A helical surface rich in alanine, glycine and leucine offers a binder few side chains to hydrogen-bond with, so recognition has to rest largely on shape while accommodating the charged groups nearby. This was the problem posed by a site on a NIPSNAP domain-containing protein from Burkholderiaceae, against which a nanobody (VHH) was mutated in steps. All structures were computed, and every effect on binding was a judgment drawn from a structure prediction model's rating of the interface, with nothing measured.

Target sequence: MEHIFIELWKFKDSWKNAGVDVRTQYVENLLPALQGLLSAGIEIVAWGYNDPGMDRRADYDAFGVYRMPNRALFDEFQKAVAGSGWYDYFEHVNAGGTLVSPPDMLRQHIQLVMPGAAPGSGN

Starting nanobody sequence: QVQLVETGGGLVQPGGSLRLSCTASGFIDSDFMSHWVRQAPGKGLEWLSGIFGSGNIAFYADSVKGRFTISRDNAKNTLYLQMNSLQPDDTAVYFCAKWGRVKGEPTRLYWGQGTQVTVSS

Computed backbone of the complex, before any changes:
Amino acid sequence: MEHIFIELWKFKDSWKNAGVDVRTQYVENLLPALQGLLSAGIEIVAWGYNDPGMDRRADYDAFGVYRMPNRALFDEFQKAVAGSGWYDYFEHVNAGGTLVSPPDMLRQHIQLVMPGAAPGSGN
Amino acid sequence: QVQLVETGGGLVQPGGSLRLSCTASGFIDSDFMSHWVRQAPGKGLEWLSGIFGSGNIAFYADSVKGRFTISRDNAKNTLYLQMNSLQPDDTAVYFCAKWGRVKGEPTRLYWGQGTQVTVSS
């Protein structure tokens, strides 16, 4: 089942102060892992810088949007980002999950329920 | 002290097989990616294969796909490369590389010293 993954990140002082050589080596060391994620079926939908004039702007510098073919890659990607040392250098938040059609989403907002969050599901 | 130690290299005839091992100590595996890379005489580094910390997802360069298999045993902190159908142009020093962290330091990629594989009659 397809999952959408959204991340936002912001430069920490540790990245700003690392120097070009350190930043270059870190990025170059990540490239094989990025190729591996893409070959496993993860799609980069977009990377971009967060527009400074955006209404209700999140206080982050950049964003990434990904399409994950299944739950396993959705979970593995989160472990990969954590394990890469990314959070040593970047403040970071995630959003994502399975898709809901617009009609179902609106109906669920009216009913005030979430997909798969049924009360008493501890059977 | 960080150590990555490759073993299992040696001399093998064309068409033969070898299994490389890489045992890591002195750092915490960051549960990211582990790699096999080789360097043939007079050439640059060639990335061959990688595997995520779970062991469930593995990747291969086209030059070795179908012949080489990466795997890991997290209980032994050991990475493996099974190499089949070896040919003379597979002759190289083979390195393992693993992402990890030493207390008080950033996560980074650590490299082994390499093991020689020679394929010749």

Residues were numbered sequentially along each chain, not by an antibody scheme. Each step mutated the baseline, the best nanobody up to that point, and was compared with it.

Step 1 introduced F32Y in CDR1, where the phenylalanine lay against target residues L30, A33, A80, G83 and S84. The variant came out far behind in the prediction and was dropped. Y32 retained only G83, and among other shifts, binder S30 lost its hydrogen bond to the G83 backbone. This largely nonpolar patch probably had no room for the added hydroxyl.

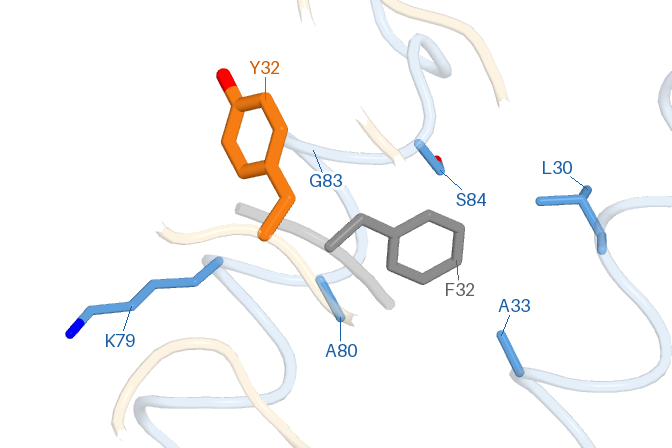
F32Y beside target L30, A33, A80, G83 and S84, with the old side chain in gray, the new one in orange and target residues in blue. Dashes in these pictures mark polar contacts in a single prediction; only those that persist from model to model count as bonds in the text.

Step 2 made F59M in CDR2, replacing a ring that rested on target G36, L37 and A40. By the model, this design was more likely to bind, and it became the baseline. M59 kept G36 and A40 but gave up L37, while binder M33, H35 and W47 gained contacts with target L37, A33 and Q35, respectively. A flexible side chain may have let these neighbors settle closer to the helix than the rigid ring had allowed.

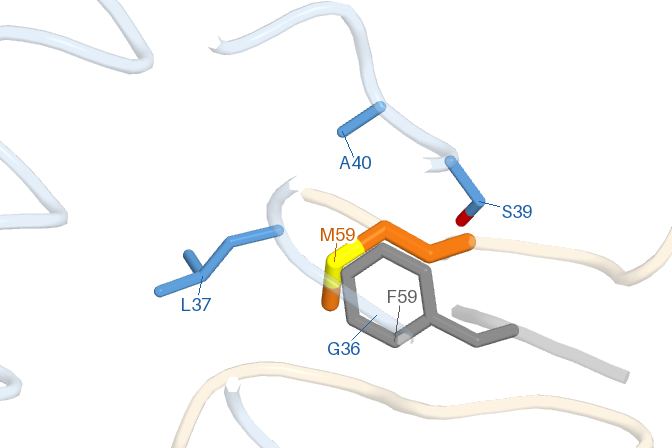
F59M with target G36, L37, S39 and A40.

Step 3 combined F32N, F52L, I57Y and R101Y. F32 had occupied the patch around target A33 and A80. In CDR2, F52 had contacted target L37, L73, E76 and A80, and I57 had met A72, L73 and E76, while R101 in CDR3 had formed a salt bridge with target D88. The combination fell far behind in the prediction and was discarded. The model could not place it on the target with confidence. Lost aromatic packing and the lost charge pair were both plausible causes, but they could not be separated.

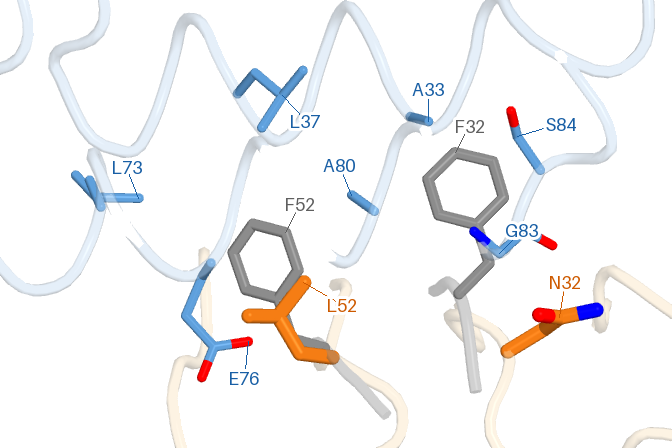
F52L and F32N laid onto the earlier design's pose, near target A33, L37, L73, E76 and A80.

Step 4 paired F52M with R108L. F52 had spanned target L37, L73, E76 and A80, whereas R108 in CDR3 had only grazed target N29. The model rated the pair much less likely to bind, and the baseline stood. M52 reached L37 and E76 but not L73 or A80, and L108 made no lasting contact. Methionine seemed unable to cover the two target helices as the broad ring did, although R108L may also have contributed.

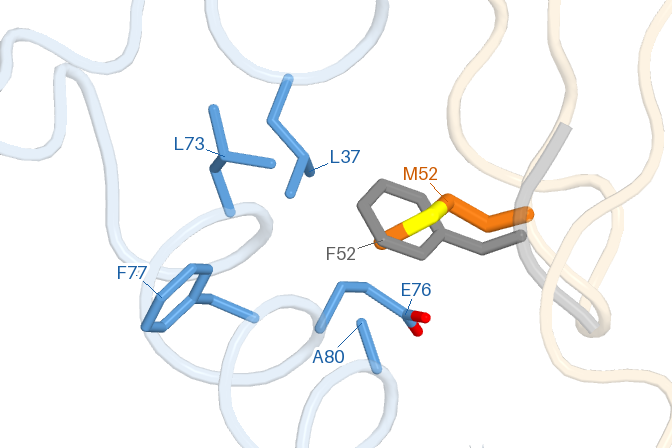
F52M among target L37, L73, E76, F77 and A80.

In step 5, the mutations were F52K, I57N, M59Q and L109Q. The three CDR2 residues had together covered target G36, L37, A40, A72, L73, E76 and A80, and L109 in CDR3 had leaned on target N29. This variant finished far behind in the prediction and was not kept. No reliable binding geometry emerged. Polar groups are costly to remove from water, and this mostly nonpolar surface presumably offered too few partners in return.

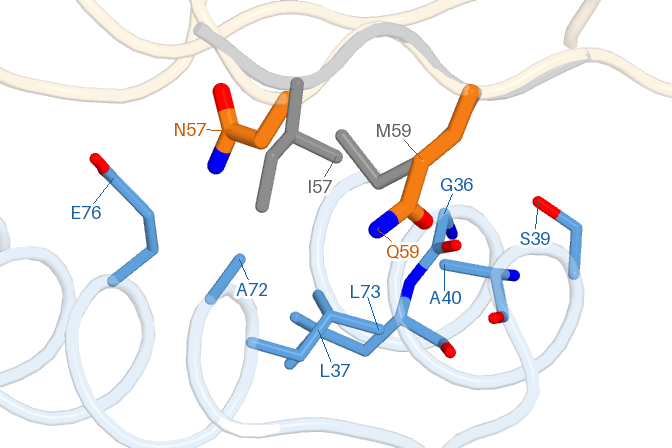
M59Q and I57N superimposed on the earlier design's pose, with target G36, L37, A40, A72, L73 and E76.

Step 6 changed two CDR2 residues through S54T and N56D. Both original residues had hydrogen-bonded to target E76. The result was much less likely to bind, by the model, and was set aside. T54 preserved its hydrogen bond, but D56 had no stable contact with the target. Aspartate lacks the donor group of asparagine and shares the charge of glutamate, which made N56D the likelier cause.

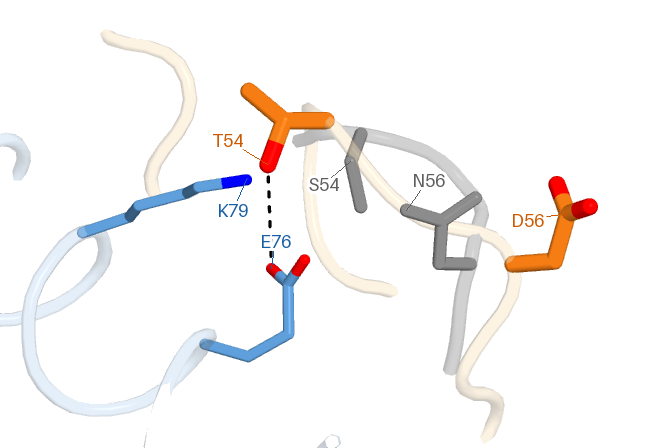
S54T and N56D next to target E76 and K79.

Step 7 applied D31N and F32G in CDR1. D31 had made no consistent contact, while F32 had lain against target L30, A33, A80, G83 and S84. The pair came out ahead in the prediction and joined F59M in the baseline. N31 only brushed target K79, A80 and G83, G32 lightly touched A80 and G83, and binder I57 lost its contact with target E76. These sparse contacts did not explain the gain. Removing a negative charge near a site with acidic residues, or freeing the loop backbone, might have helped, but neither mutation was tested alone.

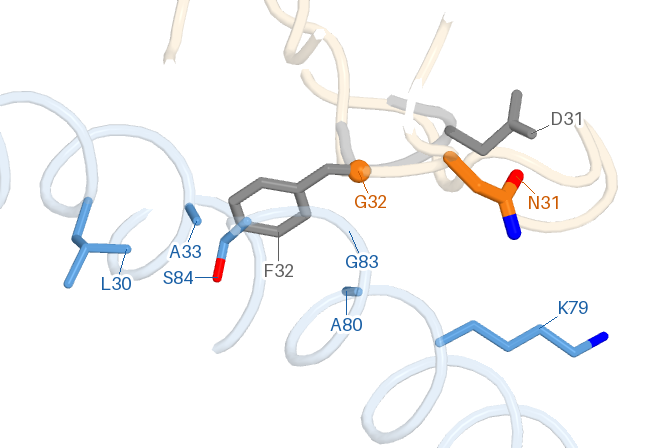
F32G and D31N with target L30, A33, K79, A80, G83 and S84.

Step 8 tested S54T alone, at the serine that hydrogen-bonded to target E76. The prediction put it about level with the baseline, so serine stayed. T54 kept the bond and added some packing against E76. The extra methyl group appeared to be tolerated, which pointed further toward N56D as the problem in step 6, although the baseline had since changed.

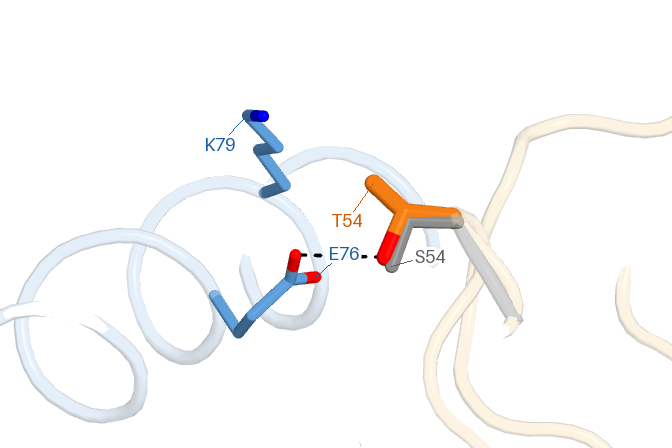
S54T beside target E76 and K79.

Step 9 brought together G53A, N56S and A58G in CDR2 and T107V in CDR3. G53 and A58 had lacked persistent target contacts, N56 by then only skimmed target E76, and T107 had rested on target S84 and G85. The model judged this design more likely to bind, and all four mutations were carried forward. S56 hydrogen-bonded to E76, and V107 kept the earlier packing while its backbone formed a hydrogen bond to target D88. A53 and G58 still made no regular contact, and binder W47 lost its contact with target S39. The new hydrogen bonds offered a plausible explanation, though no single mutation could be credited.

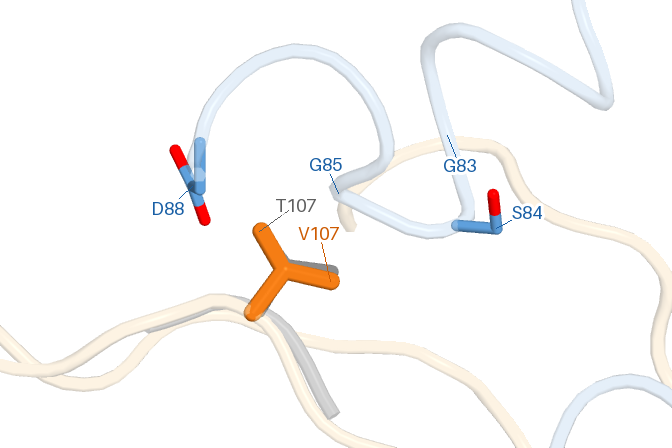
T107V with target G83, S84, G85 and D88.

Step 10 made the single mutation F52K, at the ring lying against target L37, L73, E76 and A80. It came out far behind in the prediction, and F52 was retained. The model found no dependable placement for the nanobody. Although lysine could in principle pair with E76, burying its charge beside two leucines and giving up the ring probably cost more. Leucine and methionine had also appeared here in unsuccessful combinations, consistent with a need for a broad nonpolar face.

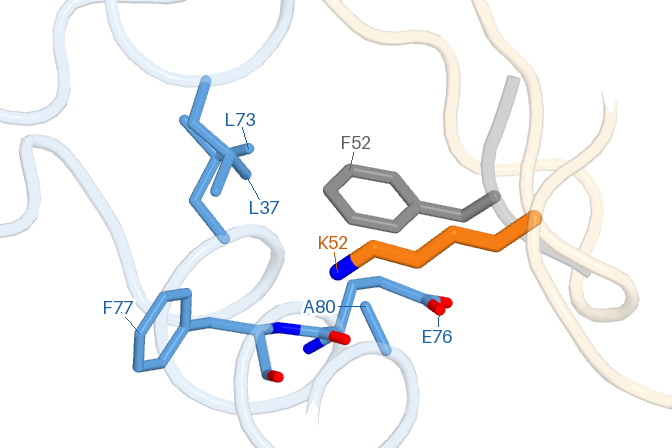
F52K overlaid on the earlier design's pose, amid target L37, L73, E76, F77 and A80.

Step 11 introduced V107P, where valine contacted target S84 and G85 and bonded through its backbone to D88. By the model, the variant was about as likely to bind as the baseline, which was left unchanged. P107 kept the packing but, having no backbone NH, lost the hydrogen bond, and binder S30 lost its bond to target G83. New contacts may have compensated, as binder P106 met target D88 and Y89, and W47 regained target S39.

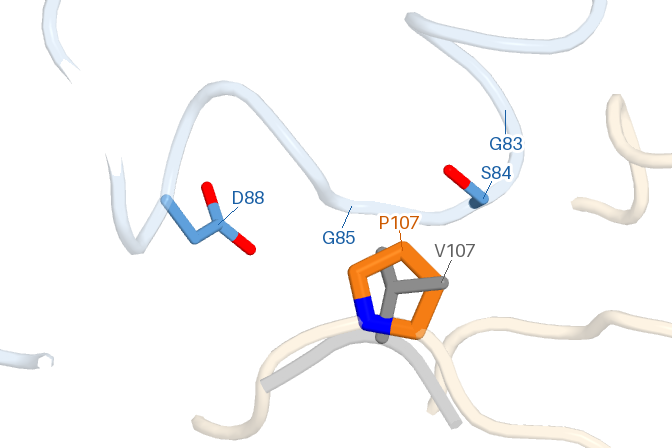
V107P near target G83, S84, G85 and D88.

Step 12 combined S56D with W99Y. S56 had hydrogen-bonded to target E76, and W99 in CDR3 had covered target Y26, N29, L30 and S84. The prediction placed this variant far behind, and it was rejected. D56 put a negative charge close to E76. Y99 touched target N29, A33 and S84 and hydrogen-bonded to the N29 backbone, but no longer reached Y26 or L30. Binder S30 and M33 also lost contact with target G83 and L37, respectively. Charge repulsion, the smaller ring or both could have been responsible.

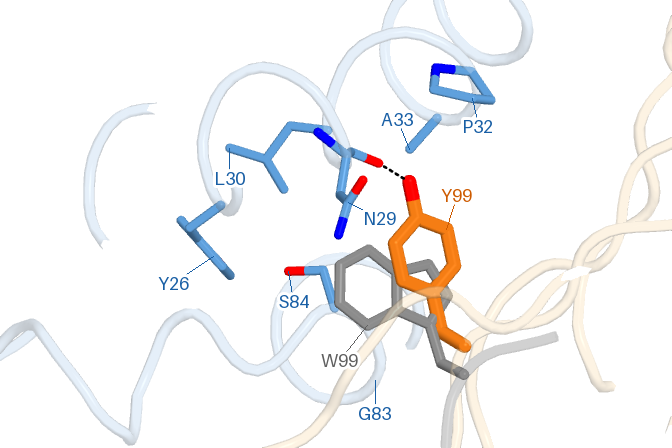
W99Y among target Y26, N29, L30, A33 and S84.

Step 13 comprised G32A, S56D, M59F and W99F. On the target, G32 had lightly touched A80, G83 and S84, S56 had bonded to E76, M59 had met G36 and A40, and W99 had covered Y26, N29, L30 and S84. Binding was much less likely, by the model, and none of the mutations was kept. A32 grazed only G83, F59 matched the contacts of methionine, F99 missed Y26, and D56 again sat near the like charge of E76. Elsewhere, binder F52 and A53 gained contacts while S30 and M33 lost some. As in step 12, aspartate at 56 and a smaller ring at 99 were reasonable suspects, but neither was isolated.

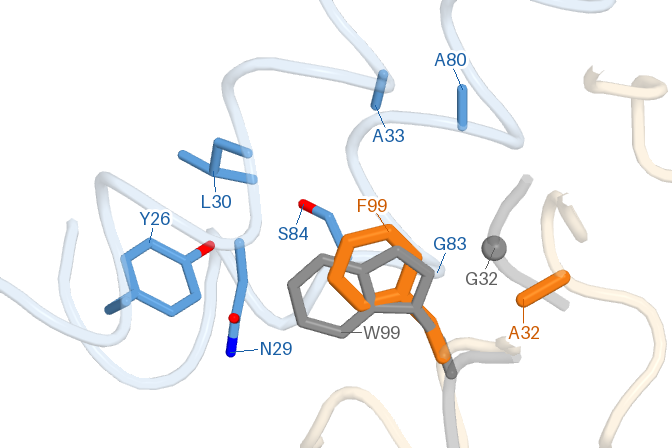
W99F and G32A with target Y26, N29, L30, A80, G83 and S84.

Step 14 made L109S, at the CDR3 leucine that leaned on target N29. The mutation left the design far behind in the prediction, so leucine remained. S109 still touched N29, while binder W47 gained target S39 and S30 lost its bond to target G83. The same two shifts had accompanied the level result of step 11, so the contacts did not account for the drop. Leucine may have shielded more surface or supported the shape of the loop.

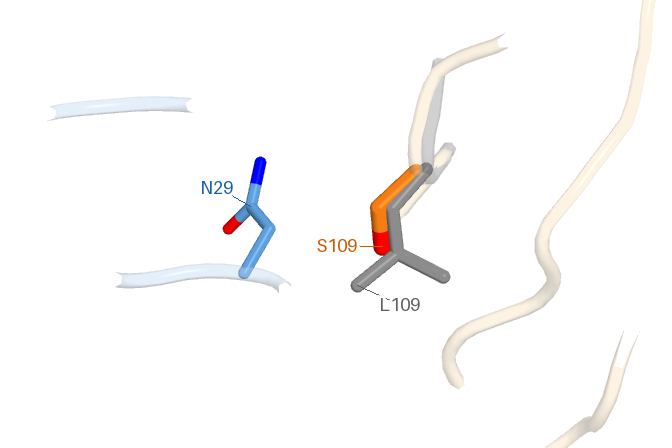
L109S beside target N29.

Step 15 introduced M33S, S56H, M59Q and V107A. M33 in CDR1 had lain against target A33, L37 and A80. Binder S56 had bonded to target E76, M59 had covered G36 and A40, and V107 had engaged S84, G85 and D88. The model found the variant much less likely to bind, and the baseline held. Its position on the target was too uncertain to assign contacts. Making three nonpolar side chains smaller or more polar probably removed useful packing, though the histidine may also have mattered.

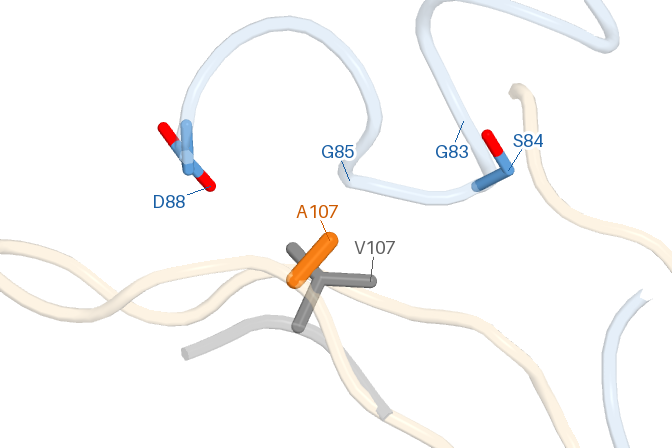
V107A with target G83, S84, G85 and D88.

The best design overall was the one from step 9, carrying D31N, F32G, G53A, N56S, A58G, F59M and T107V. It came out far ahead of the starting nanobody in the prediction, and its interface was modelled with confidence.

Final nanobody sequence: QVQLVETGGGLVQPGGSLRLSCTASGFIDSNGMSHWVRQAPGKGLEWLSGIFASGSIGMYADSVKGRFTISRDNAKNTLYLQMNSLQPDDTAVYFCAKWGRVKGEPVRLYWGQGTQVTVSS

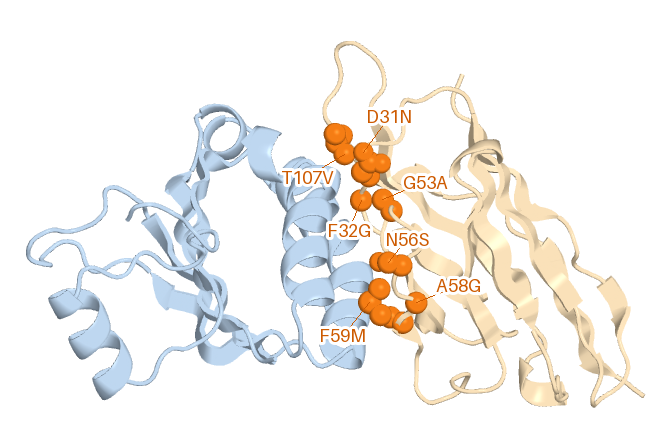
The whole final complex, with the target in pale blue, the binder in pale orange and the side chains that differ from the start as orange spheres.

Taken together, the predictions favored a binder that covered the target helices with nonpolar side chains. The clearest preferences, from single mutations, were for phenylalanine at binder position 52 against target L37, L73 and A80, methionine over phenylalanine at 59 against G36 and A40, and leucine over serine at 109 beside N29. Tryptophan at 99 was the only ring tried there that reached target Y26. Binder M33, H35, W47, I57 and V107 completed the packing, with proline tolerated at 107. Position 32 did not need a ring, since glycine was favored there in combination with N31.

At the target's acidic residues, the predictions favored small neutral hydrogen-bond donors facing E76, namely serine or threonine at binder position 54 and serine at 56, and the best design kept R101 paired with target D88. They argued directly against tyrosine at 32, lysine at 52 and serine at 109. With less certainty, because these mutations came in combinations, they also disfavored aspartate at 56, smaller rings at 99, and polar replacements across the binder's nonpolar face.